Q: The target is a surface-adhesin protein E-like domain-containing protein from Burkholderiales.

Target sequence: MKKWSVCLLLICAAGSAAANWVRVRGDGVVTVLADPSTIVRSGDMVKMWSVINYAQPRIAPDGKAYSSSRQQLEFDCVENQSRSLFFSRHTDFTGWGDVIYRNESPGSWSPAPPGSVGAALRKFACHLP

Starting minibinder: MRKRYITTRYITPEQYENKDDYAEQFIDQYEALGGFKDVKVLDGFRFDEKTGKYYIDIEYYVD

Predicted complex (target, then binder):
């Protein structure tokens, strides 16, 4: 007889939601990550979160140092157009640490340059062949 | 041989109120998302009377 082993160790699946960052591009200066689990599609438009990690701390106009930026990008999967919906700077890598800058105003639509990381991010988010 | 490009980015009035930080945001995003190292904002912010918006010109190079 078995009494309930209730004790779930809450799987807390815990760490699992620790984002599935996929490296899209990297060199000795920056590494760009995208999280496919954040992809949201609405018709021909898709949104996705991305991170920029800087190999060396960058200095903001107010003198504060940051090591990563986060952005929510929106892509038009039919026309080559993309924009930033959200941008923030963080004192630590991969969006960790303190937030030292935040911009919640959507930017203008613009095409991604051919061969750019922005173009690769669009293909990734839109599941283009 | 590298090709030089200039692209125009329009900004909202709200973004204009924080224009220095937004210009740096453009540079950060163009360097990282465009993969360019010589990204530069030309001539600061200007106003386009036809559209009623502020804008900047961003210079970059493609290999």
């Amino acid at each position: 007889m078995k009494k309930w082993s209730v004790c779930l160790l809450l799987i807390c699946a815990a760490g699992s939601a620790a984002a599935n960052w996929v490296r899209v591009r990297g060199d000795g200066v920056v590494t760009v990550l995208a999280d496919p689990s954040t992809i949201v599609r609405s018709g021909d438009m898709v949104k996705m979160w991305s991170v920029i990690n800087y190999a060396q701390p960058r200095i903001a106009p107010d003198g504060k140092a940051y090591s990563s930026s986060r952005q929510q990008l929106e892509f038009d999967c039919v026309e080559n157009q993309s924009r930033s919906l959200f941008f923030s700077r963080h004192t630590d890598f991969t969006g960790w640490g303190d937030v030292i800058y935040r911009n919640e105003s959507p930017g203008s639509w613009s095409p991604a340059p051919p061969g750019s990381v922005g173009a690769a991010l669009r293909k990734f988010a839109c599941h283009l062949p | 041989m590298r090709k030089r490009y200039i692209t125009t980015r329009y900004i909202t009035p709200e973004q204009y109120e924080n224009k220095d930080d937004y210009a740096e945001q453009f540079i950060d995003q163009y360097e990282a998302l465009g993969g360019f190292k010589d990204v530069k904002v030309l001539d600061g912010f200007r106003f386009d009377e036809k559209t009623g918006k502020y804008y900047i010109d961003i210079e970059y190079y493609v290999d």

A: Every structure and outcome here is a computed view of the interface, not a laboratory measurement.

Q: The binder's Gln25, in helix 2, rests against target Phe87 and hydrogen-bonds to Tyr101 and Asn103. Would you expect Q25R to destabilise the complex?

A: Yes, the complex is likely destabilised, so the starting sequence remains the working design. The mutant has no reliable predicted placement. Arginine is longer and charged, and its side chain cannot accept hydrogen bonds, so it probably fits poorly where glutamine's amide sits.

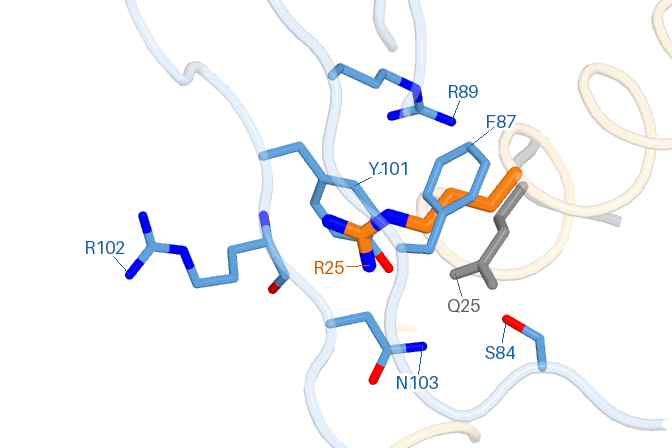
Q25R laid onto the earlier pose, with the old side chain gray, the new one orange and target residues, including Phe87, Tyr101 and Asn103, blue. Each close-up shows one of several predicted models, with close polar atoms joined by dashes; only those that persist from model to model count as bonds in the text.

Q: The binder's Arg9 touches target Ser110, and its Tyr22 touches target Asn103. Its Asp21 meets target Pro61 and Tyr101 and pairs with Arg89. Do R9F, D21E and Y22N, together with Q25E, make a better binder?

A: No, a far poorer one is predicted, with no dependable pose. Charging position 25 may contribute, but the edits cannot be separated.

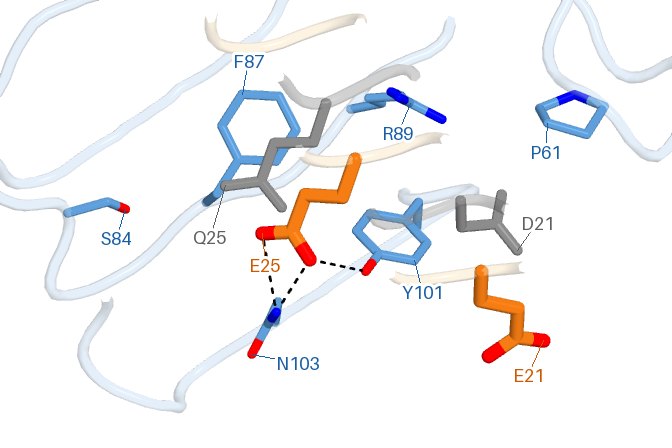
Q25E and D21E with target Pro61, Phe87, Arg89, Tyr101 and Asn103.

Q: Binder Ala32 sits against target Ile52, while binder Glu14 has no steady partner. Do E14D and A32M, combined with D21E and Q25R, render the binder less effective?

A: Yes, it is predicted to be far less effective, and its placement is uncertain. The drop exceeds that for Q25R alone, suggesting the other edits add a cost.

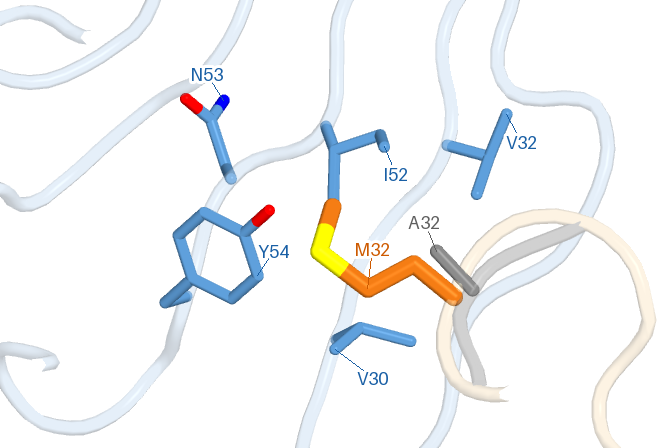
A32M laid onto the earlier pose, beside target Val30, Val32, Ile52 and Tyr54.

Q: Binder Ile11 grazes target Ser108, binder Thr12 makes no lasting contact, and binder Gln29 hydrogen-bonds to target Ser84 and leans on Phe87. Would I11H, T12I and Q29W destabilise the complex?

A: Yes, it is likely much less stable. No trustworthy pose emerges, so crowding by the bulky tryptophan is only a guess.

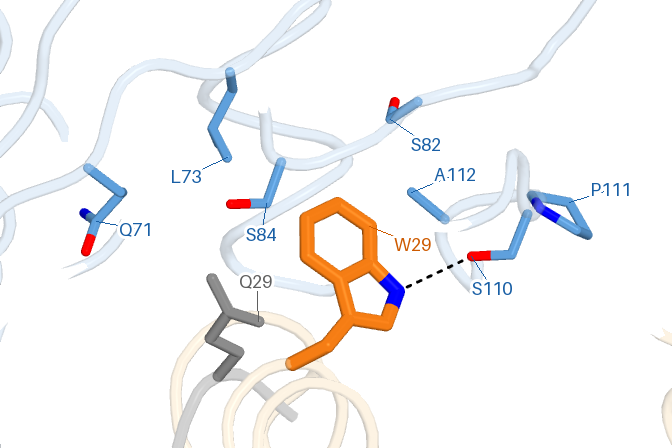
Q29W with target Gln71, Leu73, Ser82 and Ser84.

Q: In helix 2, binder Asp28 forms salt bridges with target Arg58 and Arg89 and hydrogen-bonds to Tyr66. Is the D28E mutant a better binder?

A: Yes, it is predicted to be far better and becomes the working design. Glu28 keeps the links to target Arg89 and Tyr66, adds hydrogen bonds to Tyr54 and Ser69, and lies against Arg58 and Phe87. The extra methylene probably lets the same charge reach further into this basic, polar patch. Elsewhere, hydrogen bonds form to target Gln71, Ser105 and Ser108, while binder Asp21 loses its salt bridge.

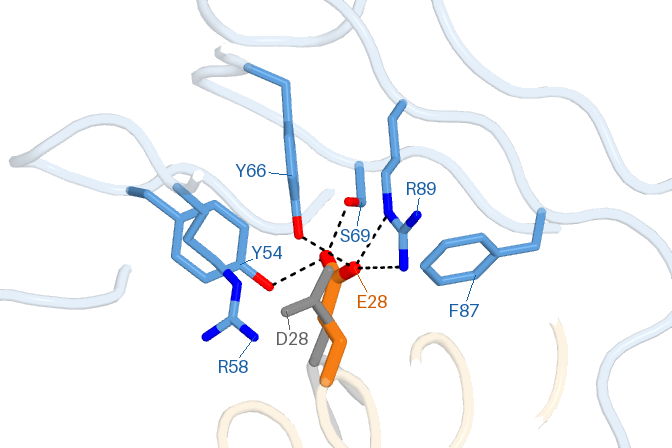
D28E with target Tyr54, Arg58, Tyr66, Ser69, Phe87 and Arg89.

Q: Binder Gln15 now hydrogen-bonds to target Ser105 and the Pro106 backbone. Binder Glu24 pairs with target Arg58 and touches Pro61, and binder Ala32 meets target Ile52 and Tyr54. Do Q15E, E24Q and A32I make it less effective?

A: No, it is predicted to be more effective, and all three carry forward. Glu15 hydrogen-bonds to target Asn103, and Gln24 to target Tyr66 and the Ile59 backbone. Ile32 extends its packing to target Val30, plausibly filling that hydrophobic patch better than alanine. Hydrogen bonds to target Ser108 are lost, and no edit can be credited alone.

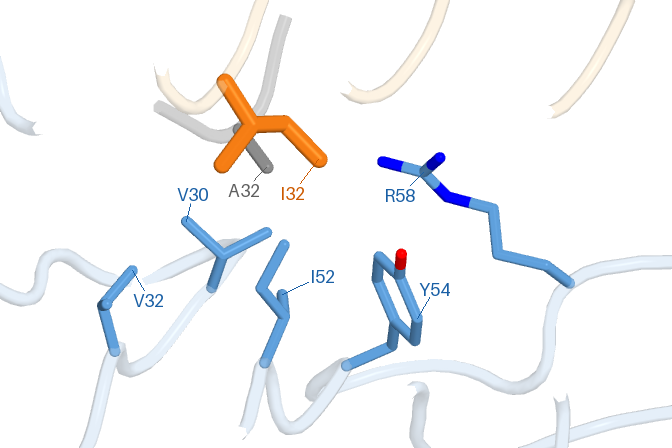
A32I with target Val30, Ile52 and Tyr54.

Q: Binder Leu33 touches target Leu73 and shares a backbone hydrogen bond with Gly118. The binder's Tyr22 and Gly34 only brush the target, and its loop residue Asp43 has no steady contact. Would Y22V, L33F, G34K and D43G destabilise the complex?

A: No, it is likely stabilised, and this mutant becomes the working design. Phe33 keeps the backbone bond and nestles among target Ile52, Gln71, Val117 and Leu121. Lys34 hydrogen-bonds to target Ser110 and the Pro111 backbone and lies along Pro113. Binder Val22 and Gly43 make little or no contact, so the larger side chains at 33 and 34 are the likelier contributors.

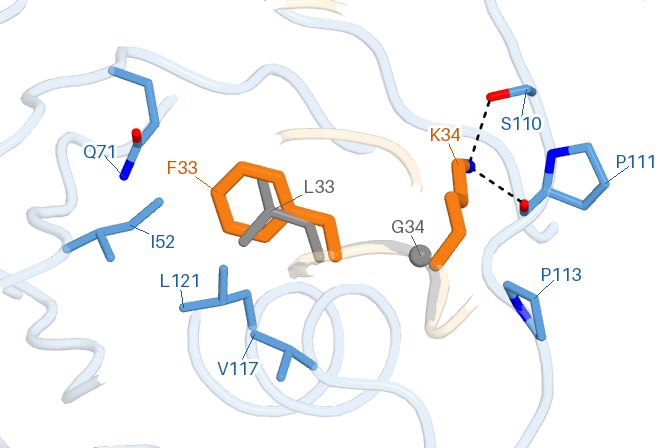
L33F and G34K with target Ile52, Ser110, Pro113, Val117 and Leu121.

Q: Binder Glu28 now bridges target Arg58 and Arg89, binder Gln25 still bonds to target Tyr101 and Asn103, and binder Phe33 fills its mostly hydrophobic site. Do Q25N, E28Q and F33L give a better binder?

A: No, the prediction is far poorer, and the binder shifts. Its Asn25 hydrogen-bonds to target Arg89 instead, Gln28 forms no salt bridges, and Leu33 moves to target Leu73. Lost reach and lost charge may together unseat helix 2.

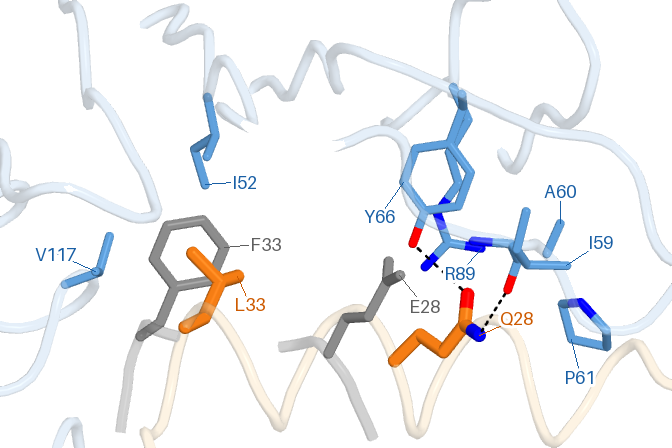
F33L and E28Q with target Ile52, Ile59, Tyr66, Arg89 and Val117.

Q: Binder Glu15 bonds to target Asn103, which binder Val22 only grazes, and the binder's loop residue Phe36 rests on target Pro113. Do E15Q, V22N and F36Y, along with F33L, make it less effective?

A: Yes, far less effective in the prediction. The mutant cannot be placed reliably, so contacts offer no explanation.

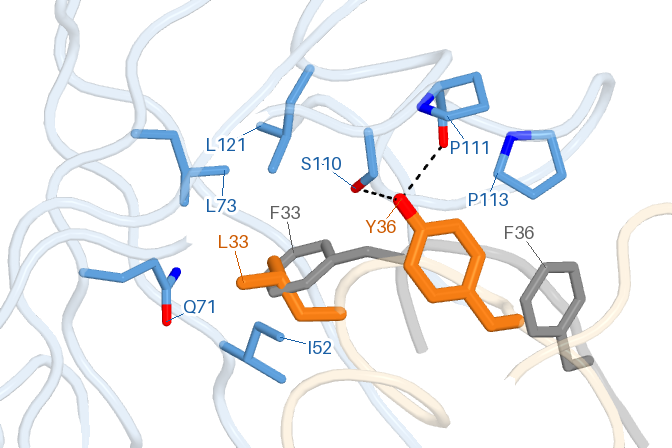
F33L and F36Y with target Ile52, Gln71, Pro113 and Leu121.

Q: In the working design, Arg9 skims target Gly107, and Asp21 shares target Arg89 with binder Glu28. Would R9L, D21N, E28D and F33L destabilise the complex?

A: No, stability likely stays about the same, and the working design is kept. Asp28 retains the bridge to target Arg89, and Leu33 still touches target Ile52 and Gln71. New hydrogen bonds, from binder Asn21 to target Asp62 and binder Lys34 to target Ser82, may offset the contacts lost with the smaller side chains.

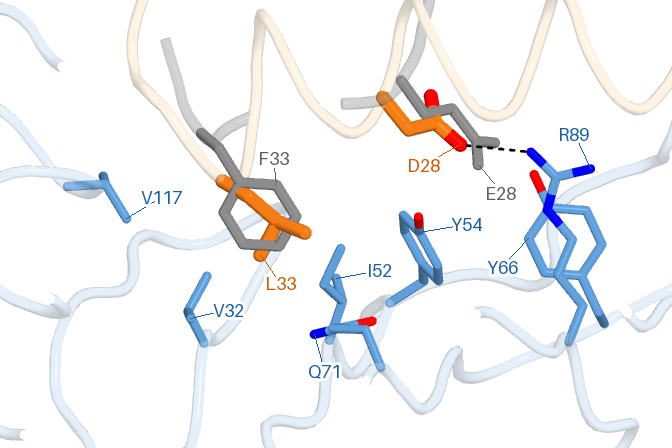
F33L and E28D with target Ile52, Gln71 and Arg89.

Q: Suppose E28D and F33L come instead with E15Q, at the contact with target Asn103, and D57N, at a strand position with no steady partner. Is that a better binder?

A: No, it is predicted to be poorer. Binder Gln15 keeps its hydrogen bond and Asp28 its salt bridges, but Leu33 retains only the backbone bond, and the binder's Thr12 and Gln24 lose hydrogen bonds. Uncompensated loss of packing at 33 may explain the difference from the previous mutant.

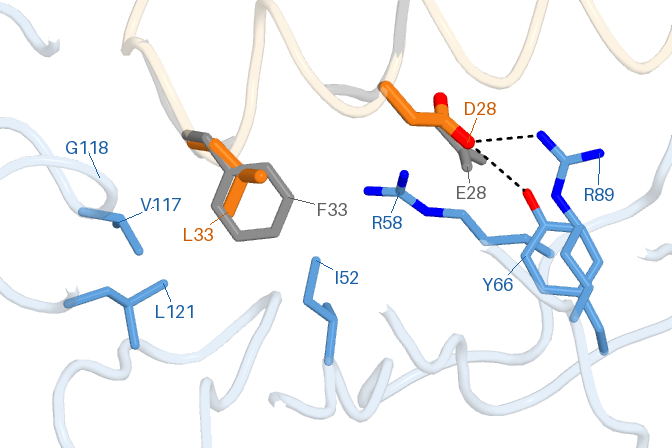
F33L and E28D with target Arg58, Tyr66, Arg89 and Gly118.

Q: Binder Thr12 hydrogen-bonds to target Ser105, and binder Gln24 to target Ile59 and Tyr66. Do T12S and Q24F, with E28I at the arginines and F33Q at the hydrophobic site, make it less effective?

A: Yes, it is expected to be far less effective, with no settled pose. Putting nonpolar groups against polar partners, and an amide against nonpolar ones, plausibly mismatches both patches.

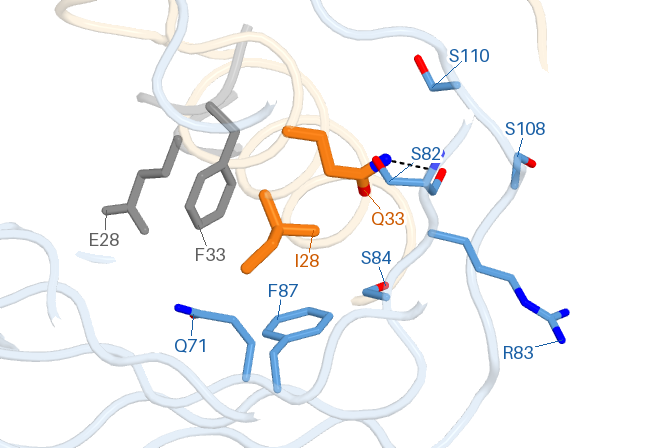
F33Q and E28I with target Gln71, Ser82, Ser84 and Phe87.

Q: Binder Ile32 lies against target Ile52 and Tyr54. Would I32D destabilise the complex alongside T12L, D21Q and Q25L, which replace partners of target Ser105, Arg89 and Asn103 respectively?

A: Yes, likely by a large margin. The binder shifts, with Asp32 pairing with target Arg58 and Arg89, while binder Leu25 lacks glutamine's hydrogen bonds and Glu15 loses its contacts. The new acid may draw the helix out of position, so new salt bridges need not mean improvement.

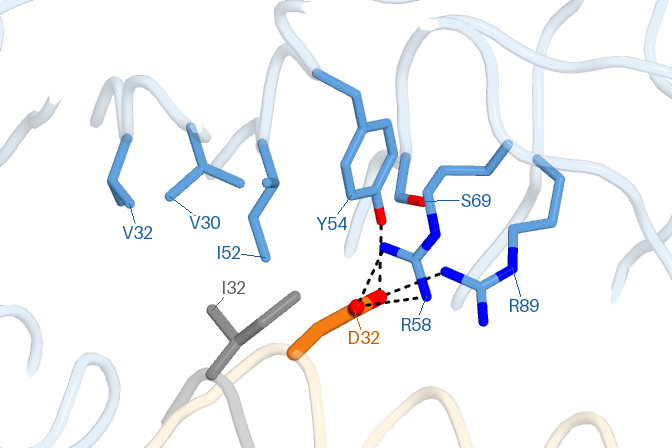
I32D with target Ile52, Tyr54, Arg58 and Arg89.

Q: R9S changes the glancing contact with target Gly107, E15R the bond to target Asn103, and I32V and F33H the packing around target Ile52. Is this mutant a better binder?

A: No, it is predicted to be far poorer. In an altered pose, binder Ser9 and Arg15 have no steady partners, Val32 meets target Ile52 and Phe87, and His33 moves to target Arg83. Reduced hydrophobic bulk and the charge reversal could both matter.

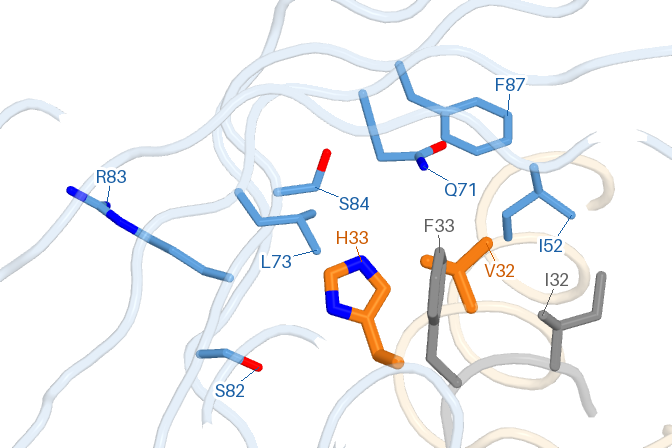
F33H and I32V with target Ile52, Arg83 and Phe87.

Q: Binder Gln29 leans on target Phe87. Does Q29L, with D21I at the bridge to target Arg89 and I32F beside target Ile52 and Tyr54, render the binder less effective?

A: Yes, predicted binding is much weaker, and no clear pose forms. Removing polar groups or crowding position 32 might be responsible.

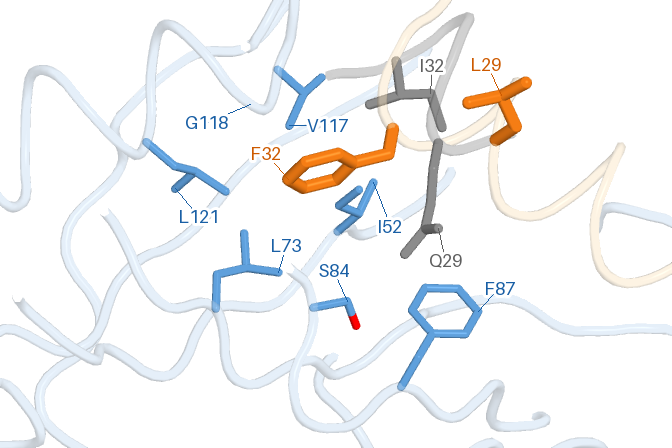
I32F and Q29L with target Ile52, Leu73, Ser84 and Phe87.

Q: Binder Lys34 bonds to target Ser110 and Pro111. Would K34L destabilise the complex together with Q25K, facing target Tyr101 and Asn103, and I32H, facing target Ile52?

A: Yes, it is likely greatly destabilised, and its arrangement is uncertain. Lysine at 25 may share arginine's difficulty, though the other edits also alter interface residues.

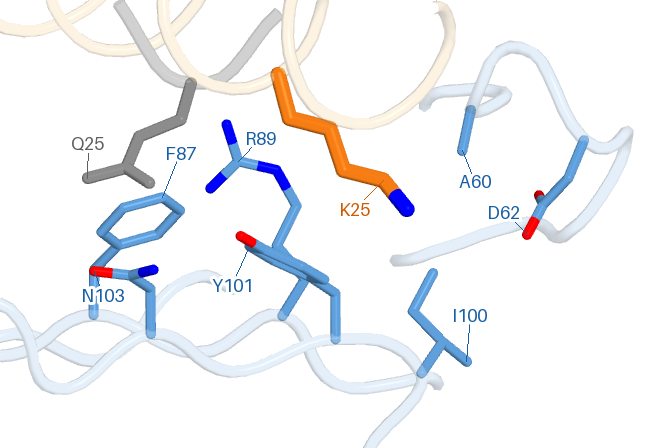
Q25K with target Phe87, Arg89, Tyr101 and Asn103.

Q: The binder's Glu15, Gln24 and Glu28 make polar links to target Asn103, Tyr66 and the arginines, while its Ile32 covers target Ile52. Do E15S, Q24Y, E28W and I32W give a better binder?

A: No, a far poorer one is predicted, without a credible pose. The large rings probably crowd helix 2's binding face, and tryptophan cannot replace the salt bridges.

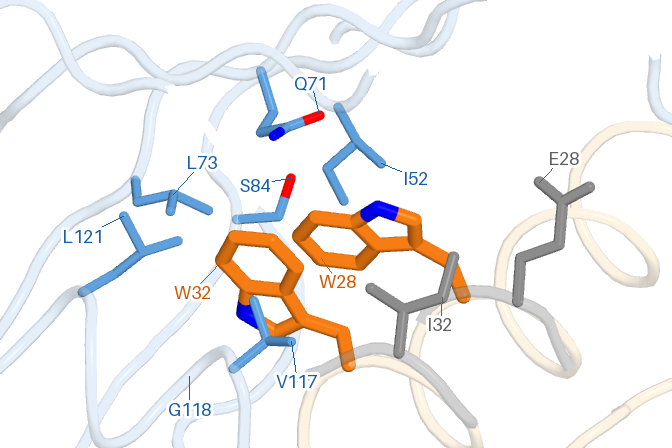
I32W and E28W with target Ile52, Gln71, Val117 and Leu121.

Q: Do E15Q and V22S, both near target Asn103, and I32M, at the contact with target Ile52 and Tyr54, make the binder less effective?

A: Yes, it is expected to be far less effective. With no reliable placement, the cause is unclear, although flexible methionine may fit less well than branched isoleucine.

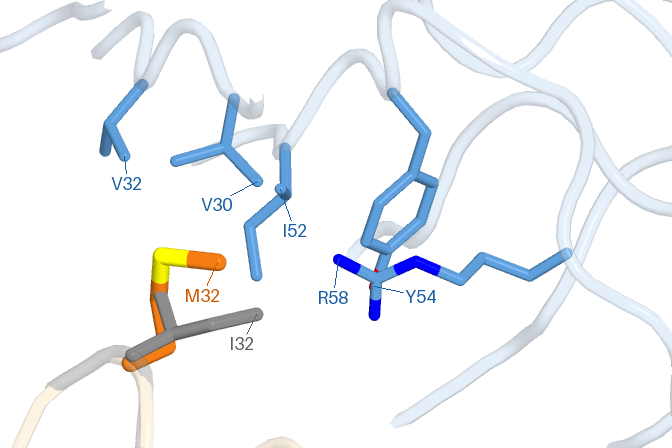
I32M laid onto the earlier pose, beside target Val30, Ile52 and Tyr54.

Q: Which design comes out best overall?

A: The working design carrying D28E, then Q15E, E24Q and A32I, then Y22V, L33F, G34K and D43G. It is predicted to bind far better than the start, with a confidently modelled interface.

Final sequence: MRKRYITTRYITPEEYENKDDVAQQFIEQYEIFKGFKDVKVLGGFRFDEKTGKYYIDIEYYVD

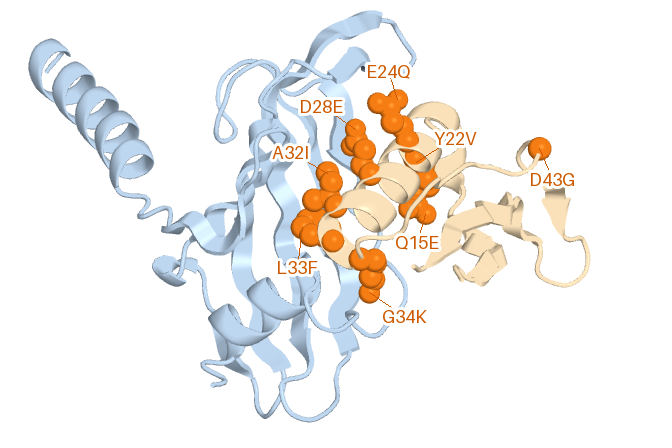
The whole final complex, with the target pale blue, the binder pale orange and side chains that differ from the start as orange spheres.

Q: What does this target want from a binder?

A: The predictions favor an interface carried by helix 2, with a polar stretch followed by a hydrophobic one. The clearest evidence supports glutamate at binder position 28, facing target Arg58, Arg89 and Tyr66, and glutamine at 25, bonding to target Tyr101 and Asn103.

Combined edits point to isoleucine at 32 and phenylalanine at 33, around target Ile52, although aspartate at 28 with leucine at 33 holds level in one combination. They also favor hydrogen-bonding side chains around this core, namely the binder's Glu15, Gln24 and Lys34.

The predictions argue against arginine at 25 and, less directly because those edits come in groups, against other replacements there, losing the acid at 28, charged, aromatic or methionine side chains at 32, and polar ones at 33.